User: The target is a bacterial flavin reductase like domain-containing protein: MVEYDDFRSGMRRLAAGVSIISTMGNDGPLGITATAVTSLSPDPPSVLCCVNKNLRVGNAIQDNRRFCLNMLRQEHHELARRFAGMDGHRGPDKFSEGGWVDLPSGTPALSDSLVSFDCELDRVIEAGTHYVLIGRITEIRLGELGNPLVYCDGTFSSLLPL

The starting antibody Fv, numbered sequentially along each chain: VH: QVQLVQSGAEVKKPGSSVKVSCKASGYTFTDYLMNWVRQAPGQGLEWMGEIYPGDGRAYYNEKFKAKATITADKSTSTAYMELSSLRSEDTAVYYCARRPTHFENYFDYWGQGTTVTVSS VL: DIQMTQSPSSLSASVGDRVTITCRASQDIYNELNWYQQKPGKAPKLLIYYADKLQSGVPSRFSGSGSGTDFTFTISSLQPEDIATYFCQQGEYNPLTFGGGTKVEIK

Model: All structures and outcomes here are computed predictions, untested by experiment.

User: How do heavy-chain Tyr52Pro, Asp55Asn and Tyr59Arg alter the interaction?

Model: It is predicted to be greatly diminished, with no reliable placement on the target. In the starting CDR-H2, both tyrosines rest against target Met86, and Asp55 forms a salt bridge with target Arg81. Losing both rings and the acid probably undermines that patch.

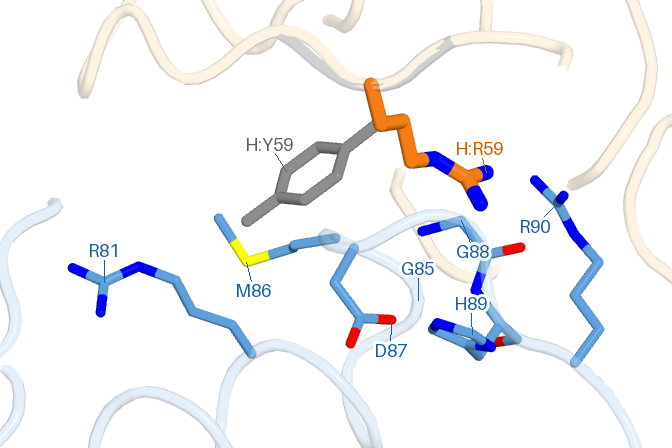
Heavy-chain Tyr59Arg overlaid on the earlier pose near target Arg81, Met86 and Asp87, with the old side chain gray, the new orange and target residues blue. These views use one predicted model apiece and draw its polar contacts as dashes; the description keeps to bonds found in a majority of the models.

User: Is the binder improved by heavy-chain Arg57Tyr and Tyr59Trp?

Model: It appears not; predicted binding worsens sharply, and the pose becomes uncertain. Tyrosine cannot replace Arg57's salt bridge to target Glu78, and tryptophan may be too bulky where Tyr59 meets target Met86 and Asp87.

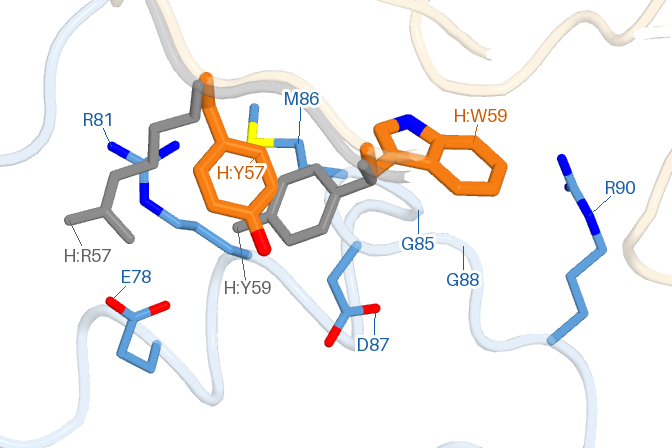
Heavy-chain Arg57Tyr and Tyr59Trp near target Glu78, Arg81 and Met86.

User: Will heavy-chain Arg99Leu with light-chain Tyr30Leu and Asn94Gln engage the target more strongly?

Model: No, far less strongly in the prediction, which finds no dependable arrangement. Any relief from removing Arg99's positive charge near target Arg90 seems outweighed. Tyr30 in CDR-L1 lies against target Arg56, while Asn94 in CDR-L3 hydrogen-bonds to target Arg90 and the Gly88 backbone, a fit that longer glutamine may miss.

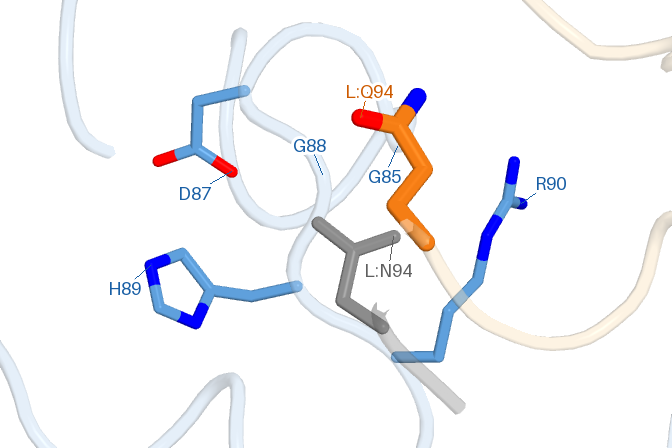
Light-chain Asn94Gln near target Gly88 and Arg90.

User: What effect do heavy-chain Tyr59Ala and light-chain Tyr30Leu and Tyr93Glu have?

Model: The predicted interaction is much weaker, and the docking is unresolved. The mutant gives up rings that cover target Met86 and Asp87, Arg56, and Pro92 respectively, probably sacrificing too much contact surface.

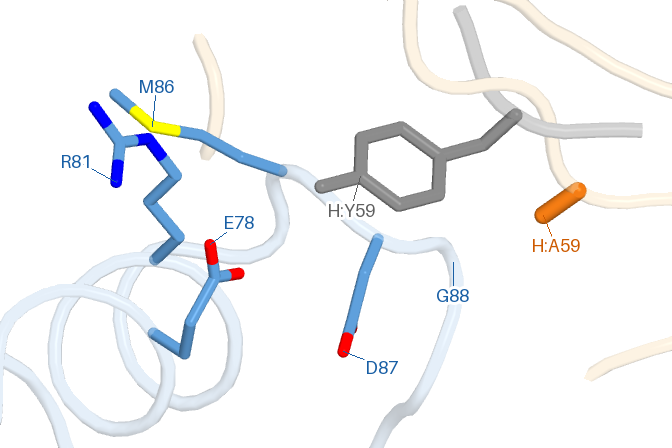
Heavy-chain Tyr59Ala near target Met86 and Asp87.

User: Do light-chain Asp28Asn and Asn94Leu improve the binder?

Model: It appears not; predicted binding worsens. Asn28 removes a like-charge pairing with target Asp27, but Leu94 merely leans on target Gly88, without asparagine's hydrogen bonds. Light-chain Leu96 also loses contact with target Arg90. That arginine seems to want polar partners.

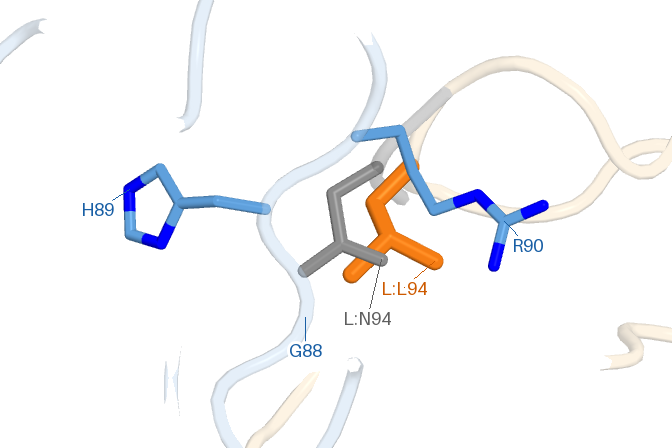
Light-chain Asn94Leu near target Gly88 and Arg90.

User: Will heavy-chain Tyr59Thr with light-chain Tyr30Glu and Tyr93Phe strengthen binding?

Model: No, it is expected to be far weaker, with no trustworthy pose. Phenylalanine keeps a ring for target Pro92, so the likelier costs are the rings lost beside target Met86 and Arg56, though the mutations are not separated.

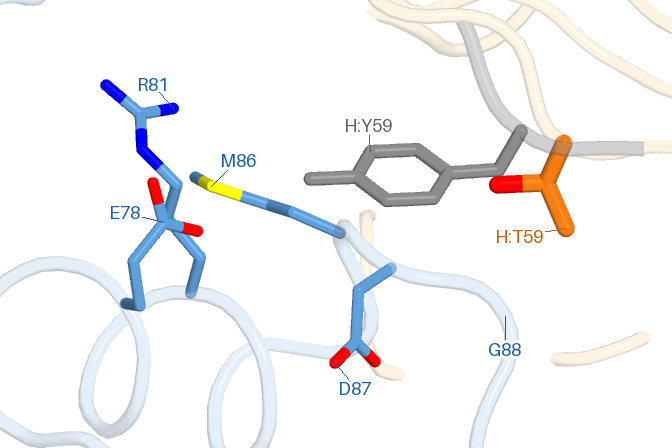
Heavy-chain Tyr59Thr near target Met86 and Asp87.

User: How do heavy-chain Asp55Ile and Arg57Gln change the interaction?

Model: It is greatly diminished in the prediction, which cannot place the binder with confidence. The original residues form complementary salt bridges with Arg81 and Glu78 on a target helix, and neutral side chains can supply neither.

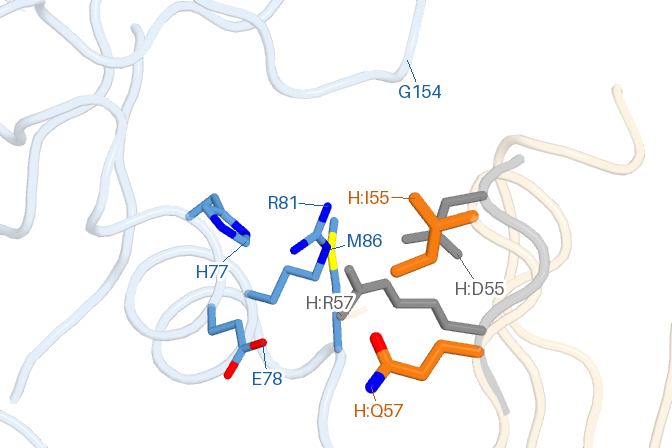
Heavy-chain Asp55Ile and Arg57Gln near target Glu78 and Arg81.

User: Is the binder better with heavy-chain His102Phe and light-chain Glu32Asp?

Model: It appears so; predicted binding improves, making this the best design so far. His102 in CDR-H3 has no lasting target contact, whereas Phe102 settles against target Met86, a good hydrophobic partner for a ring. Heavy-chain Glu104 also gains a hydrogen bond to target Asn54. Neither light-chain acid holds a target contact, but an indirect contribution remains possible.

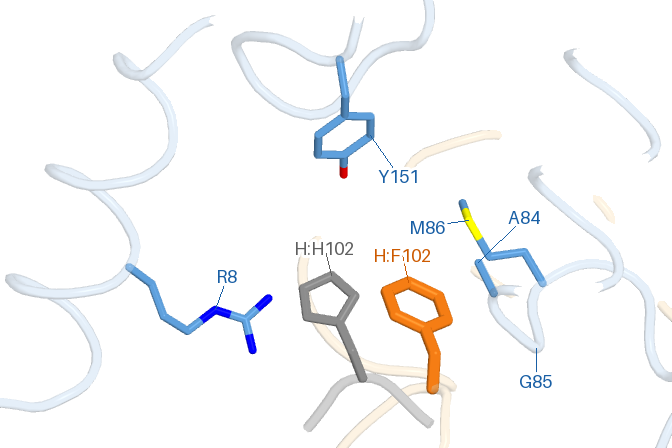
Heavy-chain His102Phe near target Ala84, Gly85 and Met86.

User: With those carried forward, will heavy-chain Tyr52Thr and light-chain Gly91Ser tighten binding?

Model: No, the prediction is far weaker. Thr52 loses tyrosine's contact with target Met86. The Ser91 backbone gains a hydrogen bond to target Arg90, but that arginine loses its salt bridge with heavy-chain Glu50 and its packing with heavy-chain Asn105. The Glu104 bond to target Asn54 goes too, and new contacts elsewhere apparently cannot compensate.

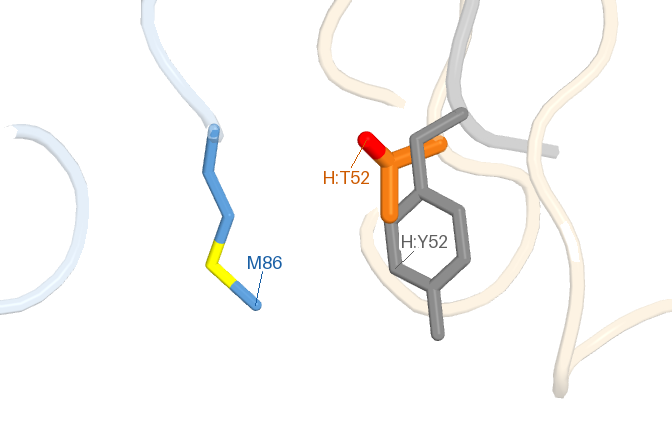
Heavy-chain Tyr52Thr near target Met86.

User: What do light-chain Tyr50Gln, Glu92His and Leu96Glu do to the interaction?

Model: They are predicted to weaken it severely, leaving the pose in doubt. Tyr50 in CDR-L2 rests on target Asn54, Glu92 pairs with target Arg56, and Leu96 flanks target Arg90. An acid near Arg90 looks attractive, but may not repay the lost packing and salt bridge.

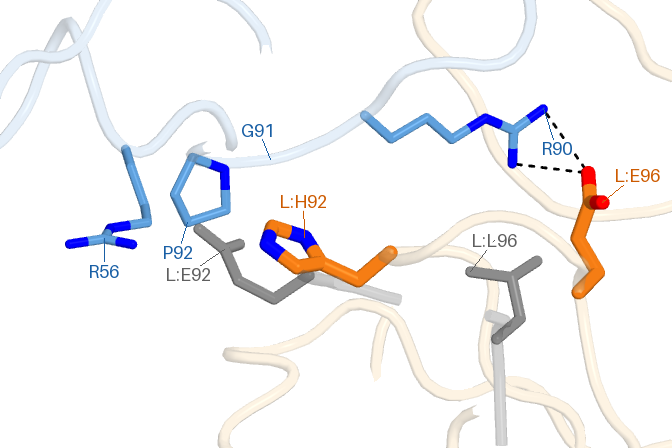
Light-chain Glu92His and Leu96Glu near target Arg56 and Arg90.

User: Do heavy-chain Arg57Ser and Phe103Asn with light-chain Leu96Lys make a better binder?

Model: It appears not; modelled binding worsens. Ser57 and Lys96 lose the contacts with target Glu78 and Arg90 respectively. Phe103 spans target Ile32, Leu55 and Ala84, while shorter Asn103 reaches only Leu55. Heavy-chain Asp31 and Glu50 also lose their salt bridges to target Arg8 and Arg90.

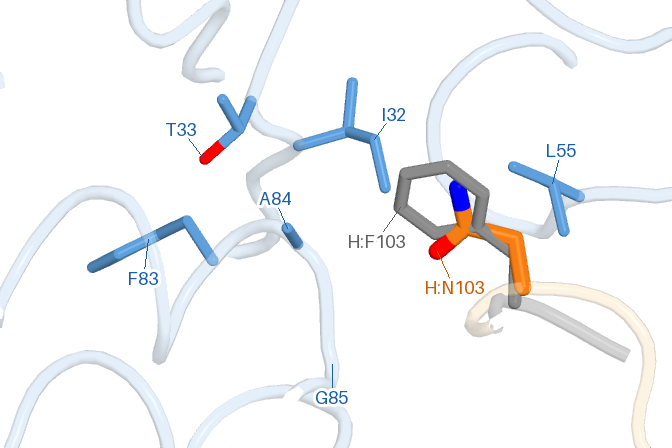
Heavy-chain Phe103Asn near target Ile32, Leu55 and Ala84.

User: Will heavy-chain Asp31Glu and Asp55Arg with light-chain Tyr30Val grip more strongly?

Model: No, far less strongly by prediction, and no convincing complex emerges. Arg55 would face target Arg81 with a like charge. Glu31 lengthens the CDR-H1 acid that pairs with target Arg8 and Arg12, and Val30 removes the tyrosine touching target Arg56 and Asn59. The charge reversal is a plausible culprit, but is not isolated.

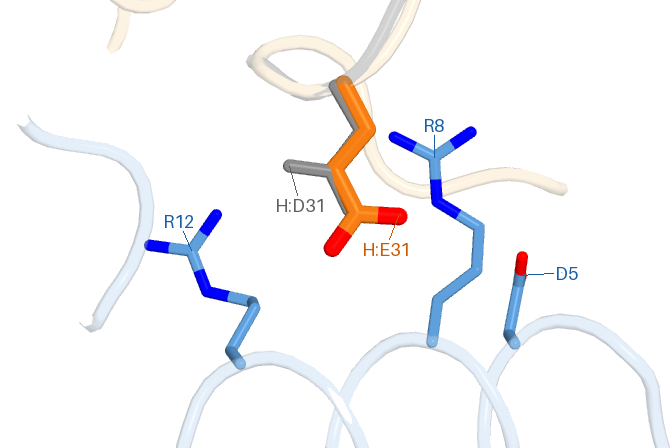
Heavy-chain Asp31Glu overlaid on the earlier pose near target Arg8 and Arg12.

User: How do heavy-chain Arg57Lys and Phe103Gln with light-chain Asn94Gly alter the interaction?

Model: It is predicted to be enhanced, so this mutant becomes the best design so far. Lys57 preserves the salt bridge to target Glu78. Gln103 still spans target Ile32, Leu55 and Ala84, and its amide can hydrogen-bond to the Ala84 backbone. Heavy-chain Glu104 gains a bond to target Asn52. Together these apparently offset Gly94 giving up asparagine's hydrogen bonds.

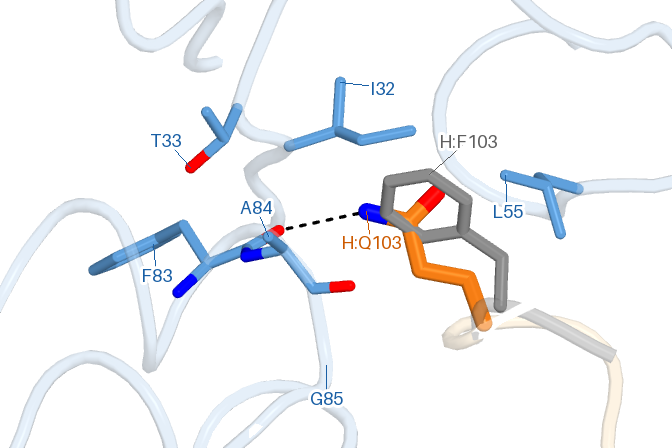
Heavy-chain Phe103Gln near target Ile32, Leu55 and Ala84.

User: Is that design improved by heavy-chain Leu33Tyr and Tyr59Glu with light-chain Tyr93Ala?

Model: It appears not; predicted binding falls steeply. Tyr33 gains packing and a hydrogen bond at target Met86, Glu59 trades contact with target Gly88 for a salt bridge to Arg81, and Ala93, like the tyrosine, only grazes the target. Meanwhile, heavy-chain Gln103 leaves target Ala84, and heavy-chain Glu104 and light-chain Tyr30 lose bonds to target Asn54 and Asp27. Given the gains, the contacts do not fully explain the drop.

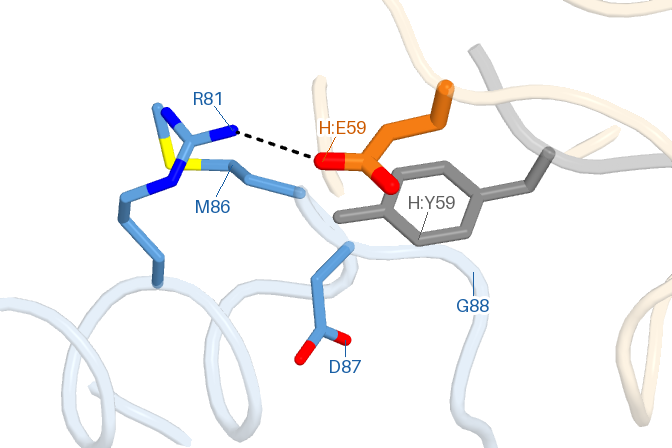
Heavy-chain Tyr59Glu near target Arg81, Asp87 and Gly88.

User: Will heavy-chain Lys57Arg and light-chain Gly94Asn let the binder engage more strongly?

Model: Yes, more strongly in the prediction, and this is now the best design so far. Both mutations restore starting residues. Arg57 pairs with target Glu78 as lysine does, while Asn94 recovers its hydrogen bonds to target Gly88 and Arg90, the likelier source of the gain. This mutant differs from the earlier His102Phe and Glu32Asp design only by heavy-chain Phe103Gln, so that mutation helps in its own right.

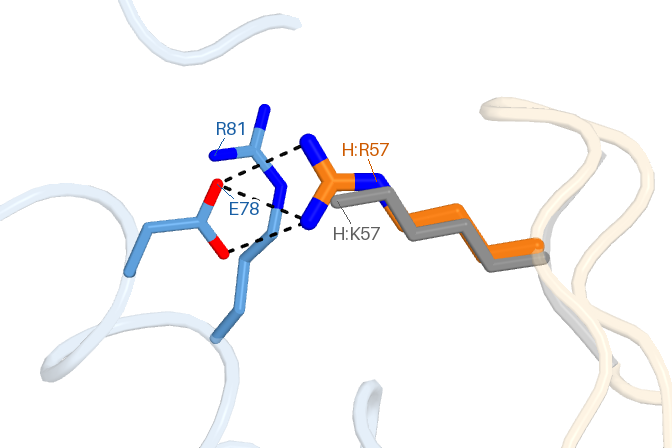
Heavy-chain Lys57Arg near target Glu78 and Arg81.

User: How does adding heavy-chain Gly26Glu and light-chain Tyr30Trp and Tyr50Glu affect the interaction?

Model: It is predicted to be diminished. Trp30 spreads over target Asn54, Leu55, Arg56 and Asn59, but loses tyrosine's hydrogen bonds to Asp27 and Arg56. Glu50 still touches target Asn54, although light-chain Lys53 no longer does, and Glu26 makes no lasting contact. Heavy-chain Glu104 also loses its bond to target Asn52. Broader packing seems a poor exchange for these hydrogen bonds.

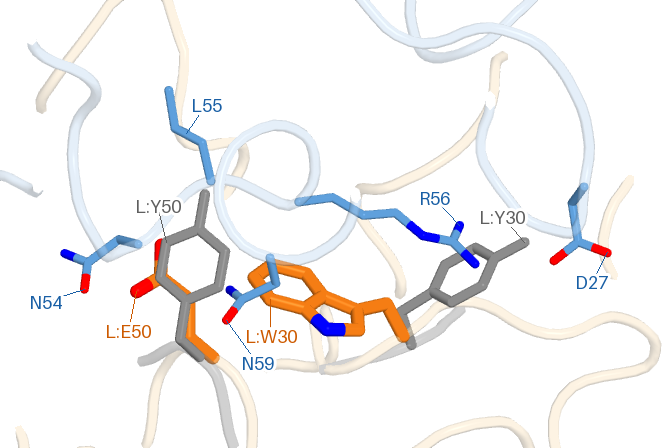
Light-chain Tyr30Trp and Tyr50Glu near target Asp27, Asn54 and Arg56.

User: Is the binder improved by heavy-chain Tyr59His and Gln103Tyr with light-chain Tyr30Glu?

Model: It appears not; predicted binding is much worse. His59 adds a hydrogen bond to the target Asp87 backbone, and Glu30 forms a salt bridge with target Arg56 but loses the bond to Asp27. Tyr103 contacts target Asn52 instead of Ala84, perhaps crowding heavy-chain Glu104, whose bond to Asn52 disappears.

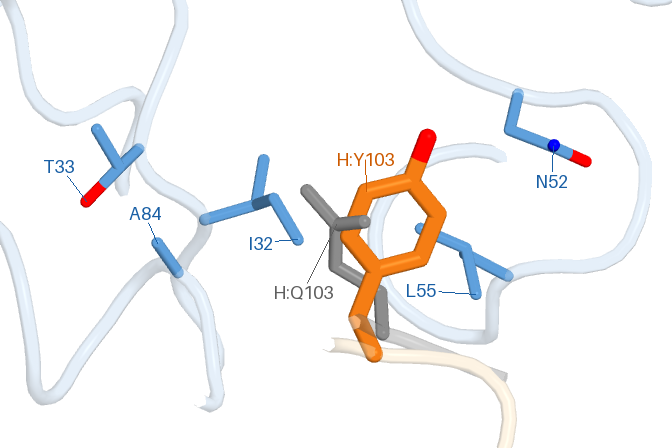
Heavy-chain Gln103Tyr near target Ile32, Asn52, Leu55 and Ala84.

User: Which design is best overall, and what does this target want?

Model: The best carries heavy-chain His102Phe and Phe103Gln with light-chain Glu32Asp, and is predicted to bind far better than the start, with a confidently modelled interface: VH: QVQLVQSGAEVKKPGSSVKVSCKASGYTFTDYLMNWVRQAPGQGLEWMGEIYPGDGRAYYNEKFKAKATITADKSTSTAYMELSSLRSEDTAVYYCARRPTFQENYFDYWGQGTTVTVSS VL: DIQMTQSPSSLSASVGDRVTITCRASQDIYNDLNWYQQKPGKAPKLLIYYADKLQSGVPSRFSGSGSGTDFTFTISSLQPEDIATYFCQQGEYNPLTFGGGTKVEIK

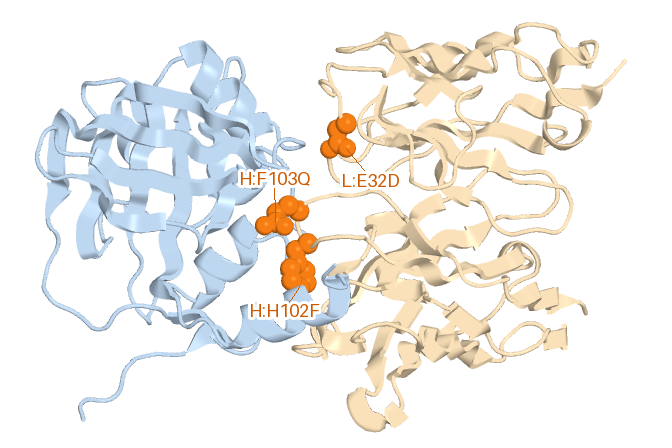
The whole final complex, with the target pale blue, the binder pale orange and side chains that differ from the start as orange spheres.

The predictions favor acids facing the target's arginines: heavy-chain Asp31 for Arg8 and Arg12, Asp55 for Arg81 and Glu50 for Arg90, plus light-chain Glu92 for Arg56. Target Glu78 suits a positive residue at heavy-chain 57.

In CDR-H3, they favor phenylalanine at 102 against target Gly85 and Met86, glutamine at 103 reaching Ile32, Leu55 and Ala84, and polar Glu104 and Asn105 bonding to target Asn52, Asn54 and Arg90. In the light chain, they favor Asn94 for target Gly88 and Arg90, Leu96 beside Arg90, and Tyr30 for both packing and hydrogen bonding at Arg56.

They disfavor neutralizing or reversing the paired charges, and replacing the tyrosines at heavy-chain 52 and 59 or light-chain 30 and 50, although these were only changed alongside other mutations. New contacts that come at the expense of the network around target Arg90, Asn52 and Asn54 are generally not expected to pay off.